# Shaping a nanobody against a DUF4258 domain-containing protein

The surface this nanobody covers on its target, a DUF4258 domain-containing protein, has three parts: a helix bearing both charged and greasy side chains, a largely hydrophobic patch of strands, and a glycine-rich loop. All structures and binding effects described here are computed, and none has been measured.

Target sequence: MKGRESDVKSALESPDEVRQSKTDGAVLLFYKVEALKRWVCAVTKRSDGEGFLITAYPTDAIKEGIKIWPK

Starting nanobody: QVQLVETGGGLVQAGGSLRLSCVASGGSGSLLLVGWFRQAPGKERDFVAGIFIGATITYYQDSVKGRFTISRDNAKNTVYLQMNSLKPEDTAVYYCKAVFYDTSRGKFYDNVWGRGTLVTVSS

Folding the sequences together gives this model.
């Protein structure tokens, strides 16, 4: 994912909402508001032997998972 | 390049406590995420606990919830793992791993590991 490093930093440091995936508990989704109905979603996955895998993408919805933050 | 050093391992009786530290040094910028992983002899490395440094979001493997606590210092360059009510099955080499953003390079690094610290819990 080229050109997204600042989006990852922003979403991980100051997210607006974090969700845990229902289908894979190792996956957390960090949503950061970018504009009206626009978010950046940073996705983190922990992999036991390999650590963390991270990607980010724009989205128009907060869709899946169980909200874990804010409580 | 950022380096991580774990300290605080050792031998402890079952039921006892240890506090591990993961100190990040080198580079300019910020730790974003730190996780603790452990590897027992003959087993694959397992996740133990993680912390997202900015929002201070913590999460744990089920087997350590209520016994282990991950936290960080105010300077955001040291992460702790407080391990209470230790059991023999907690015996492992404990590794920290970090996601780090290097401000001077405008780049993050997501594969930074420490060298590990041995925790032995005797019955």
């Amino acid at each position: 994912m080229k050109g997204r490093e600042s989006d990852v930093k922003s979403a991980l440091e100051s997210p607006d909402e974090v969700r845990q995936s229902k289908t894979d508990g190792a996956v957390l989704l960090f949503y950061k508001v970018e504009a009206l109905k626009r978010w950046v979603c940073a996705v983190t996955k922990r992999s036991d032997g390999e650590g963390f895998l991270i990607t980010a993408y724009p989205t128009d919805a907060i869709k899946e998972g169980i909200k874990i933050w804010p409580k | 390049q950022v380096q991580l050093v774990e300290t605080g391992g050792g031998l402890v009786q079952a039921g006892g406590s240890l506090r591990l530290s993961c100190v990040a040094s080198g580079g300019s910028g910020s730790l974003l995420l730190v996780g603790w992983f452990r590897q027992a002899p003959g087993k694959e490395r397992d996740f133990v606990a993680g912390i997202f440094i900015g929002a201070t979001i913590t999460y744990y493997q089920d087997s350590v919830k209520g016994r282990f606590t991950i936290s960080r210092d105010n300077a955001k360059n040291t992460v702790y793992l407080q391990m209470n009510s230790l059991k023999p099955e907690d015996t492992a080499v404990y590794y920290c791993k970090a996601v780090f953003y290097d401000t001077s390079r405008g780049k993050f690094y997501d594969n930074v590991w420490g060298r590990g610290t041995l925790v032995t819990v005797s019955s």

Residues are numbered sequentially along each chain, without an antibody numbering scheme. Each mutant is built on the running best, initially the starting nanobody, and compared with it.

## Ala55 to Val

The binder's Ala55, in CDR2, rests against target Pro15 and Trp69 and forms a backbone hydrogen bond with target Glu13. From what the model says, changing it to Val likely has little effect on binding, so the running best stands. Valine keeps the nonpolar contacts but loses the hydrogen bond, and its extra bulk may roughly repay that loss.

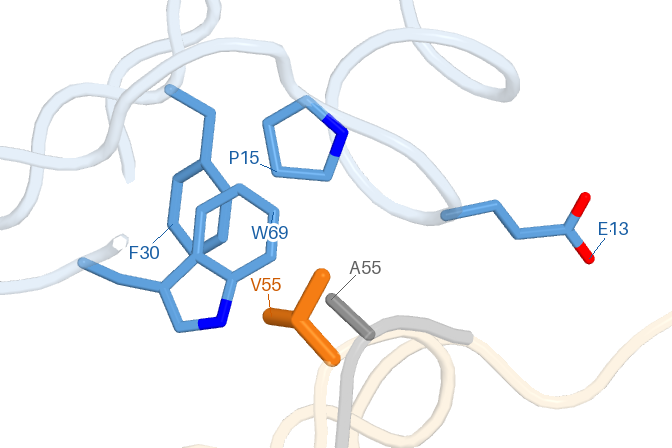
Binder Ala55 to Val near target Glu13, Pro15, Phe30 and Trp69, with the old side chain gray, the new one orange and target residues blue. Here and below, any dashes link polar atoms that lie close in one sampled model; only those that persist from model to model count as bonds in the text.

## Tyr109 to Leu

Consider Tyr109 to Leu, at a CDR3 position with no lasting target contact. Relative to the running best, predicted affinity is lowered, and the mutant is set aside. The model cannot place it confidently on the target, and the contacts do not explain why.

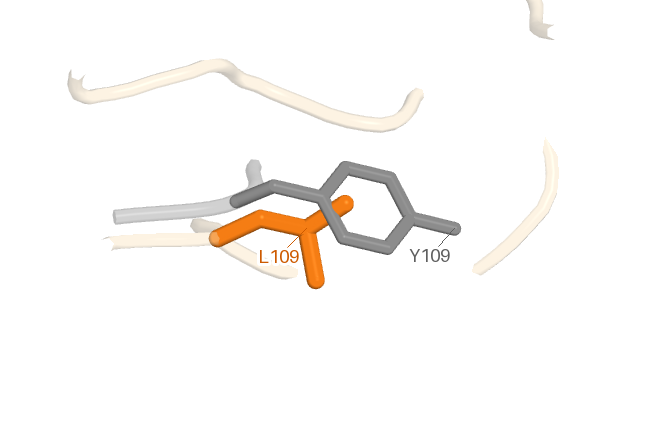
Binder Tyr109 to Leu, with no target residue near enough to draw.

## Ala55 to Val and Tyr101 to Phe

Ala55 to Val returns, beside target Pro15 and Trp69, along with Tyr101 to Phe in CDR3, where the tyrosine lies against Glu5 and Lys9 of the target helix. Due to this pair, the predicted interaction is reinforced, and the mutant becomes the running best.

Val55 again gives up the backbone hydrogen bond, while Phe101 keeps the tyrosine's partners. Since Val55 alone was neutral, the gain probably comes from Phe101 or the combination. A plain ring may suit the hydrocarbon stems of these charged target residues.

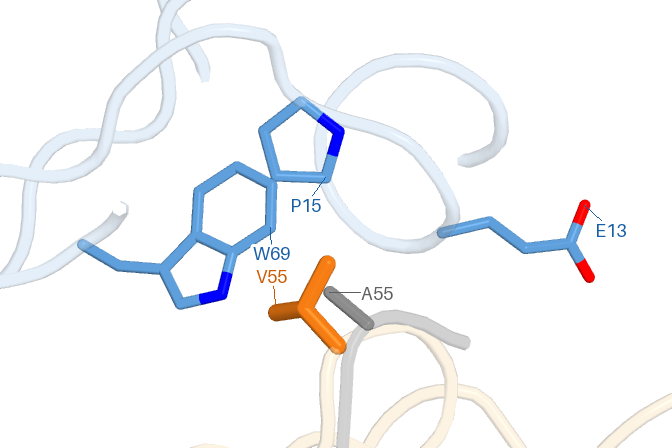
Binder Ala55 to Val beside target Glu13, Pro15 and Trp69.

## Leu32 to Tyr and Lys107 to Tyr

The binder's Leu32, in CDR1, leans on target Lys9 and Glu13, while its Lys107, in CDR3, only grazes target Glu5. The variant with Tyr at both positions is predicted to lose much affinity and is dropped. No reliable pose emerges. A tyrosine at 32 may crowd the helix, though the other substitution could contribute.

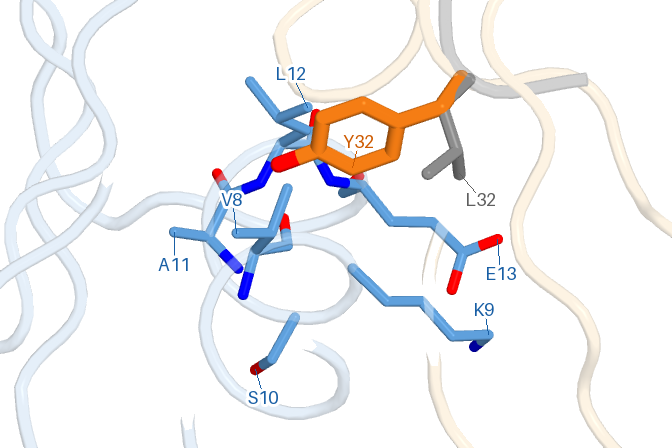
Binder Leu32 to Tyr, overlaid on the running best's pose, beside target Val8 through Glu13.

## Leu32 to Phe and Gly35 to Val

Here Leu32, against target Lys9 and Glu13, becomes Phe, and Gly35, a CDR1 residue that brushes target Phe52, becomes Val. From what the model says, the pair likely diminishes binding sharply, and neither is kept.

The binder shifts: Phe32 now meets target Leu12, Val35 finds no steady partner, and framework Phe37 leaves target Gly51 and Phe52. Added bulk at either site could be responsible.

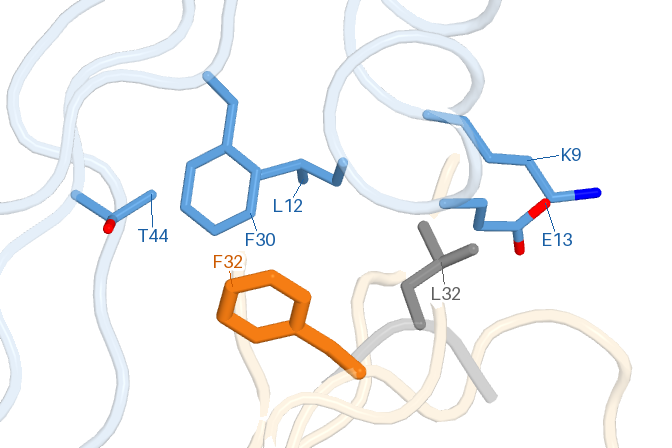
Binder Leu32 to Phe with target Lys9, Leu12, Glu13, Phe30 and Thr44.

## Leu32 to Tyr and Lys107 to His

Consider Leu32 to Tyr, again at target Lys9 and Glu13, now with His replacing Lys107 near target Glu5. Predicted affinity falls far below that of the running best, which stays in place. Again there is no trustworthy pose. Every mutant with a ring at 32 has fared badly, suggesting limited room against the helix, although each carried a second substitution.

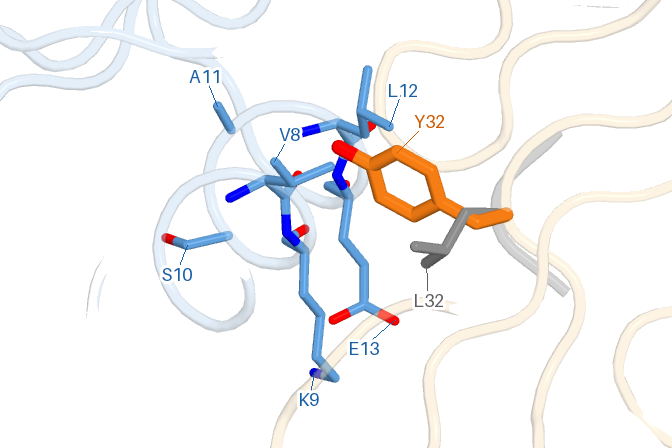
Binder Leu32 to Tyr, superposed on the running best's pose, near target Val8 through Glu13.

## Ile57 to Lys and Phe101 to Tyr

The binder's Ile57, in CDR2, covers target Val18 and Trp69, and its Phe101 lies on target Glu5 and Lys9. Due to Lys at 57 and Tyr at 101, the modelled interaction is severely undermined, and both are discarded. The pose becomes uncertain. Tyr101 was compatible with the starting complex, so the likelier cause is a charge placed on a hydrophobic patch.

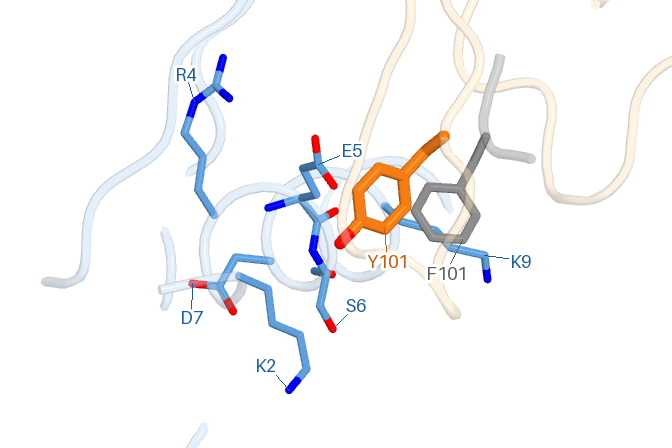
Binder Phe101 to Tyr, laid onto the running best's pose, with target Lys2, Arg4, Glu5, Ser6, Asp7 and Lys9.

## Val34 to Asp and Phe101 to Lys

Val34, in CDR1, scarcely reaches target Phe52, while binder Phe101 rests on target Glu5 and Lys9. The variant with Asp34 and Lys101 is expected to lose a great deal of affinity and is not retained. The model finds no convincing pose. Asp34 may bury a charge within the nanobody, and Lys101 trades a flat ring for a positive charge near target Lys9; either could be costly.

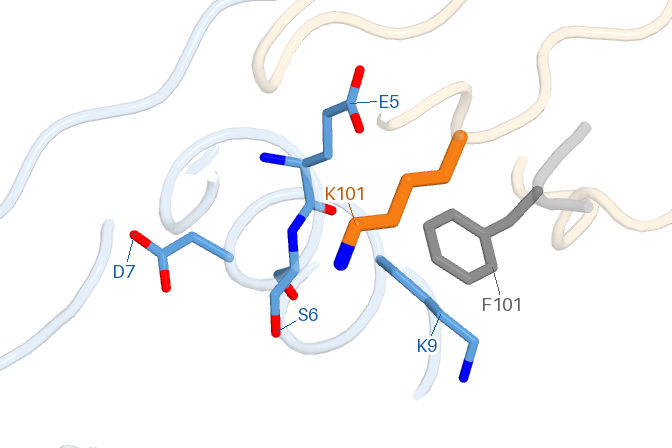
Binder Phe101 to Lys, overlaid on the running best's pose, near target Glu5, Ser6, Asp7 and Lys9.

## Ser30 to Thr and Phe108 to Trp

Ser30, in CDR1, skims target Lys9 and Glu13, and Phe108, in CDR3, sits on target Glu5 and Val8. From what the model says, Thr30 with Trp108 likely leaves binding about the same, so the running best is unchanged.

Thr30 remains peripheral, and Trp108 also reaches target Ile54. Binder Arg45 gains a backbone hydrogen bond to target Gly49, but other contacts disappear, including binder Trp113 with target Gly51. Gains and losses seem to cancel.

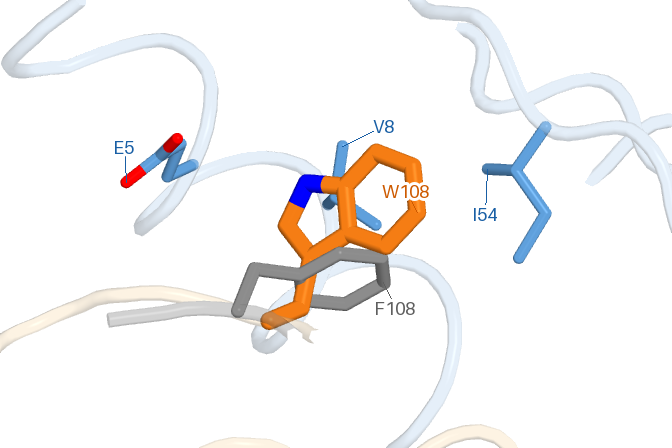
Binder Phe108 to Trp with target Glu5, Val8 and Ile54.

## Phe52 to Ile and Ile57 to Val

The binder's own Phe52, in CDR2, fits against Leu28, Phe30 and Thr44 on the target's strands, and its Ile57 covers target Val18 and Trp69. Consider shrinking them to Ile and Val, respectively. Predicted affinity is lowered, and the mutant is left behind.

Ile52 picks up target Val18 but loses Thr44, while Val57 holds only target Trp69. The smaller pair probably fills this hydrophobic surface less well.

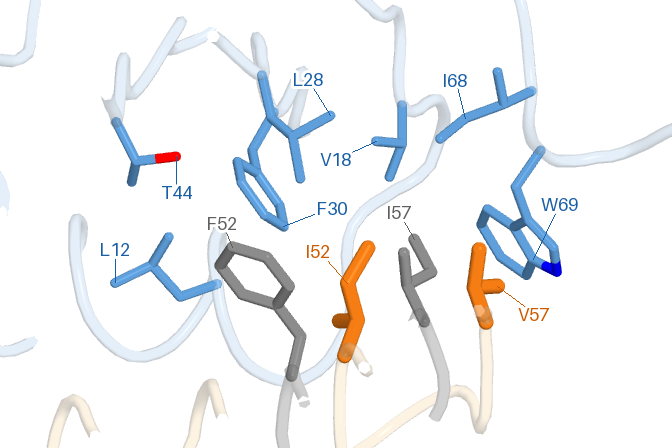
Binder Phe52 to Ile and Ile57 to Val among target Leu12, Val18, Leu28, Phe30, Thr44, Ile68 and Trp69.

## Phe52 to Ser

Binder Phe52, on target Leu28, Phe30 and Thr44, now changes alone, to Ser. Due to this substitution, the predicted interaction is undermined, so Phe stays. Serine reaches only target Phe30. With no second change involved, this is the clearest sign that the ring's broad nonpolar contact matters.

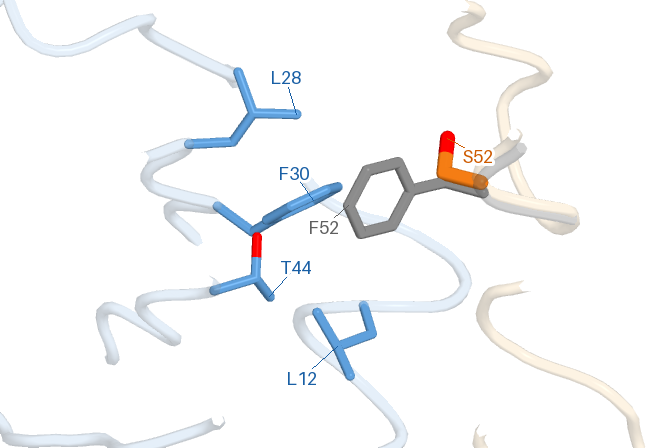
Binder Phe52 to Ser facing target Leu12, Leu28, Phe30 and Thr44.

## Val99 to Leu

Val99, in CDR3, touches target Phe52 and Ile54. The Leu99 variant is predicted to gain affinity and becomes the running best.

Leucine contacts target Phe52 and Leu53, and its longer reach may fit this greasy stretch better. Nearby, binder Lys97 gains a hydrogen bond to the backbone of target Ser47. Binder Asp46 no longer sits close to target Asp48, which may ease repulsion, although binder Phe47 loses its backbone hydrogen bond there.

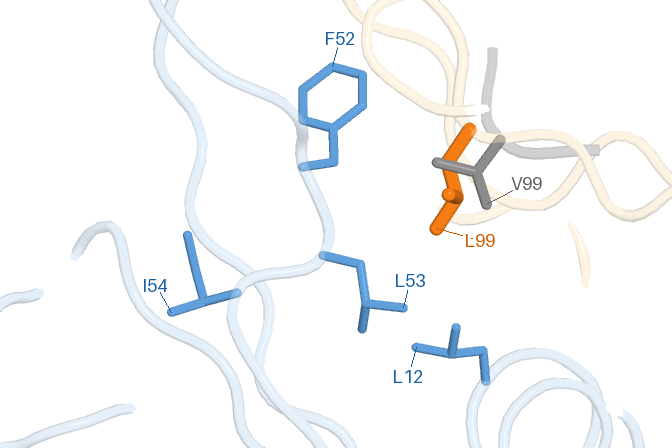
Binder Val99 to Leu with target Leu12, Phe52, Leu53 and Ile54.

## Phe52 to Tyr and Asp110 to Phe

Binder Phe52 sits on target Leu28, Phe30 and Thr44, while Asp110, in CDR3, hydrogen-bonds to the backbone of target Phe52 and Leu53. From what the model says, Tyr52 with Phe110 likely diminishes binding, and neither goes forward.

Tyr52 keeps the ring contacts and adds a hydrogen bond to target Thr44. Phe110 touches target Leu53 but cannot replace the aspartate's hydrogen bonds. Their loss is the more plausible cause, though Tyr52 is untested alone.

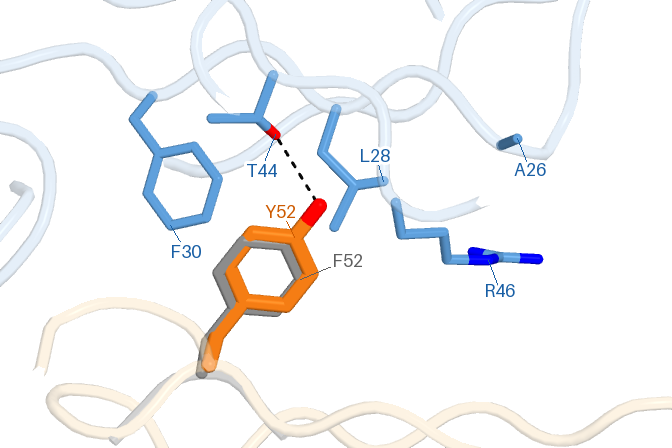
Binder Phe52 to Tyr near target Ala26, Leu28, Phe30, Thr44 and Arg46.

## Leu99 to Tyr and Asp110 to Arg

Binder Leu99 and Asp110 both meet target Phe52 and Leu53, the first by nonpolar contact and the second by hydrogen bonding. Consider Tyr at 99 with Arg at 110. Relative to the running best, computed affinity is lowered, and the pair is rejected.

The pose moves. Tyr99 hydrogen-bonds to the backbone of target Phe52, but Arg110 makes no stable contact, and binder Asp46 again approaches target Asp48. Both replacements of Asp110 thus accompany a loss, suggesting that its carboxylate anchors the loop, though Tyr99's bulk may also matter.

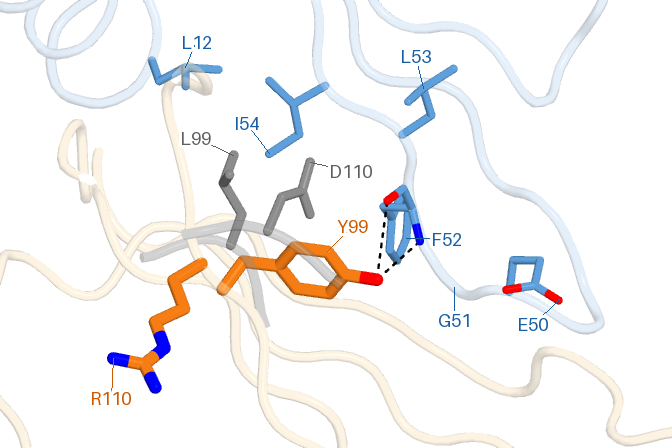
Binder Leu99 to Tyr and Asp110 to Arg with target Leu12 and Glu50 through Ile54.

## Tyr59 to Gln and Tyr109 to Leu

Tyr59, in CDR2, lies against target Arg46, and binder Tyr109 has no regular target partner. Due to Gln59 and Leu109 together, the predicted interaction is reinforced, giving a new running best.

Gln59 touches target Leu28 and hydrogen-bonds to Arg46, a natural partner for its amide oxygen. Binder Arg45 also forms a salt bridge with target Asp48. Leu109 remains out of contact and was unfavorable alone, so Gln59 is the likelier contributor, but that earlier test used a different background.

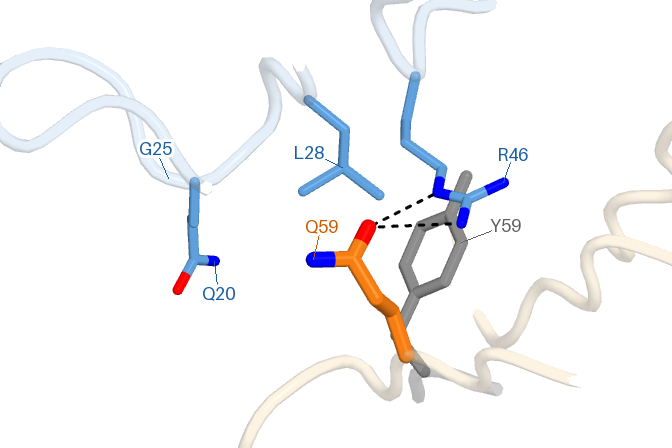
Binder Tyr59 to Gln with target Gln20, Gly25, Leu28 and Arg46.

## Ser28 to Thr and Leu33 to Ile

In CDR1, Ser28 makes no persistent target contact, and Leu33 rests on target Phe52. The variant with Thr28 and Ile33 is expected to gain affinity and takes over as the running best.

Thr28 stays clear of the target, while Ile33 touches both target Phe52 and Thr44. Some contacts fade, including binder Phe37 with target Phe52. Isoleucine's branching may fit better here, but the two substitutions cannot be separated.

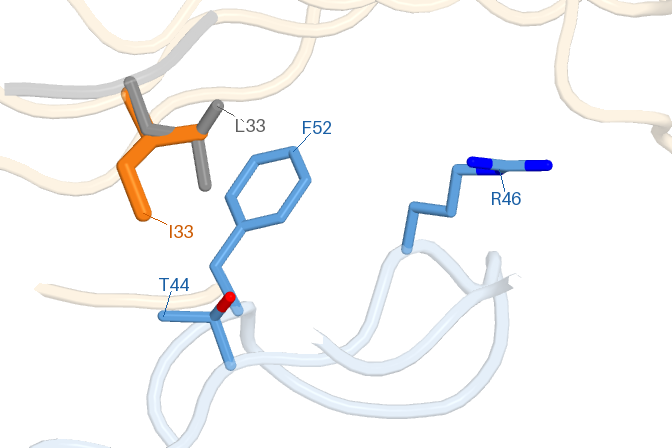
Binder Leu33 to Ile beside target Thr44, Arg46 and Phe52.

## The resulting design

This last mutant is the best overall, with a confidently modelled interface and far better predicted binding than the start. It carries Thr28, Ile33, Val55, Gln59, Leu99, Phe101 and Leu109.

Final sequence: QVQLVETGGGLVQAGGSLRLSCVASGGTGSLLIVGWFRQAPGKERDFVAGIFIGVTITQYQDSVKGRFTISRDNAKNTVYLQMNSLKPEDTAVYYCKALFFDTSRGKFLDNVWGRGTLVTVSS

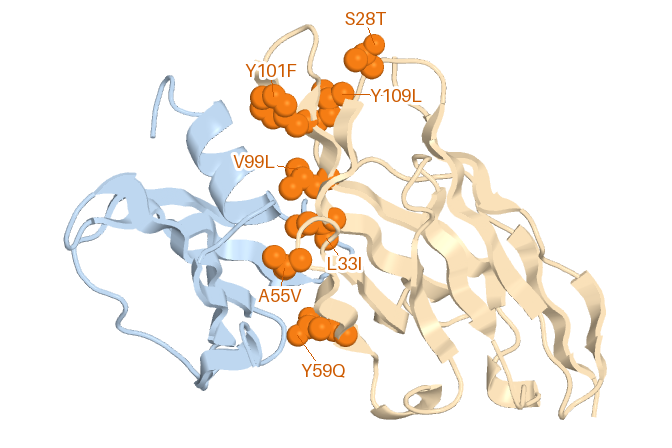
The final complex, with the target pale blue, the binder pale orange and side chains that differ from the start as orange spheres.

## What this target wants from a binder

On the target's strands and nearby surface, the predictions favor hydrophobic cover: binder Phe52 on target Leu28, Phe30 and Thr44, binder Ile57 on target Val18 and Trp69, and a small nonpolar residue at binder position 55. Along the helix, they favor Leu at binder position 32 and aromatic rings at 101 and 108.

Around target Phe52, the preferred binder side chains are aliphatic, Ile33 and Leu99. The favored polar contacts are specific: binder Lys97 and Asp110 bond to the target loop's backbone, and binder Gln59 to target Arg46.

The predictions argue against shrinking binder Phe52. More tentatively, because these changes came in pairs, they also disfavor rings at binder position 32, bulk at 35, charges at 34, 57 or 101, and replacing Asp110.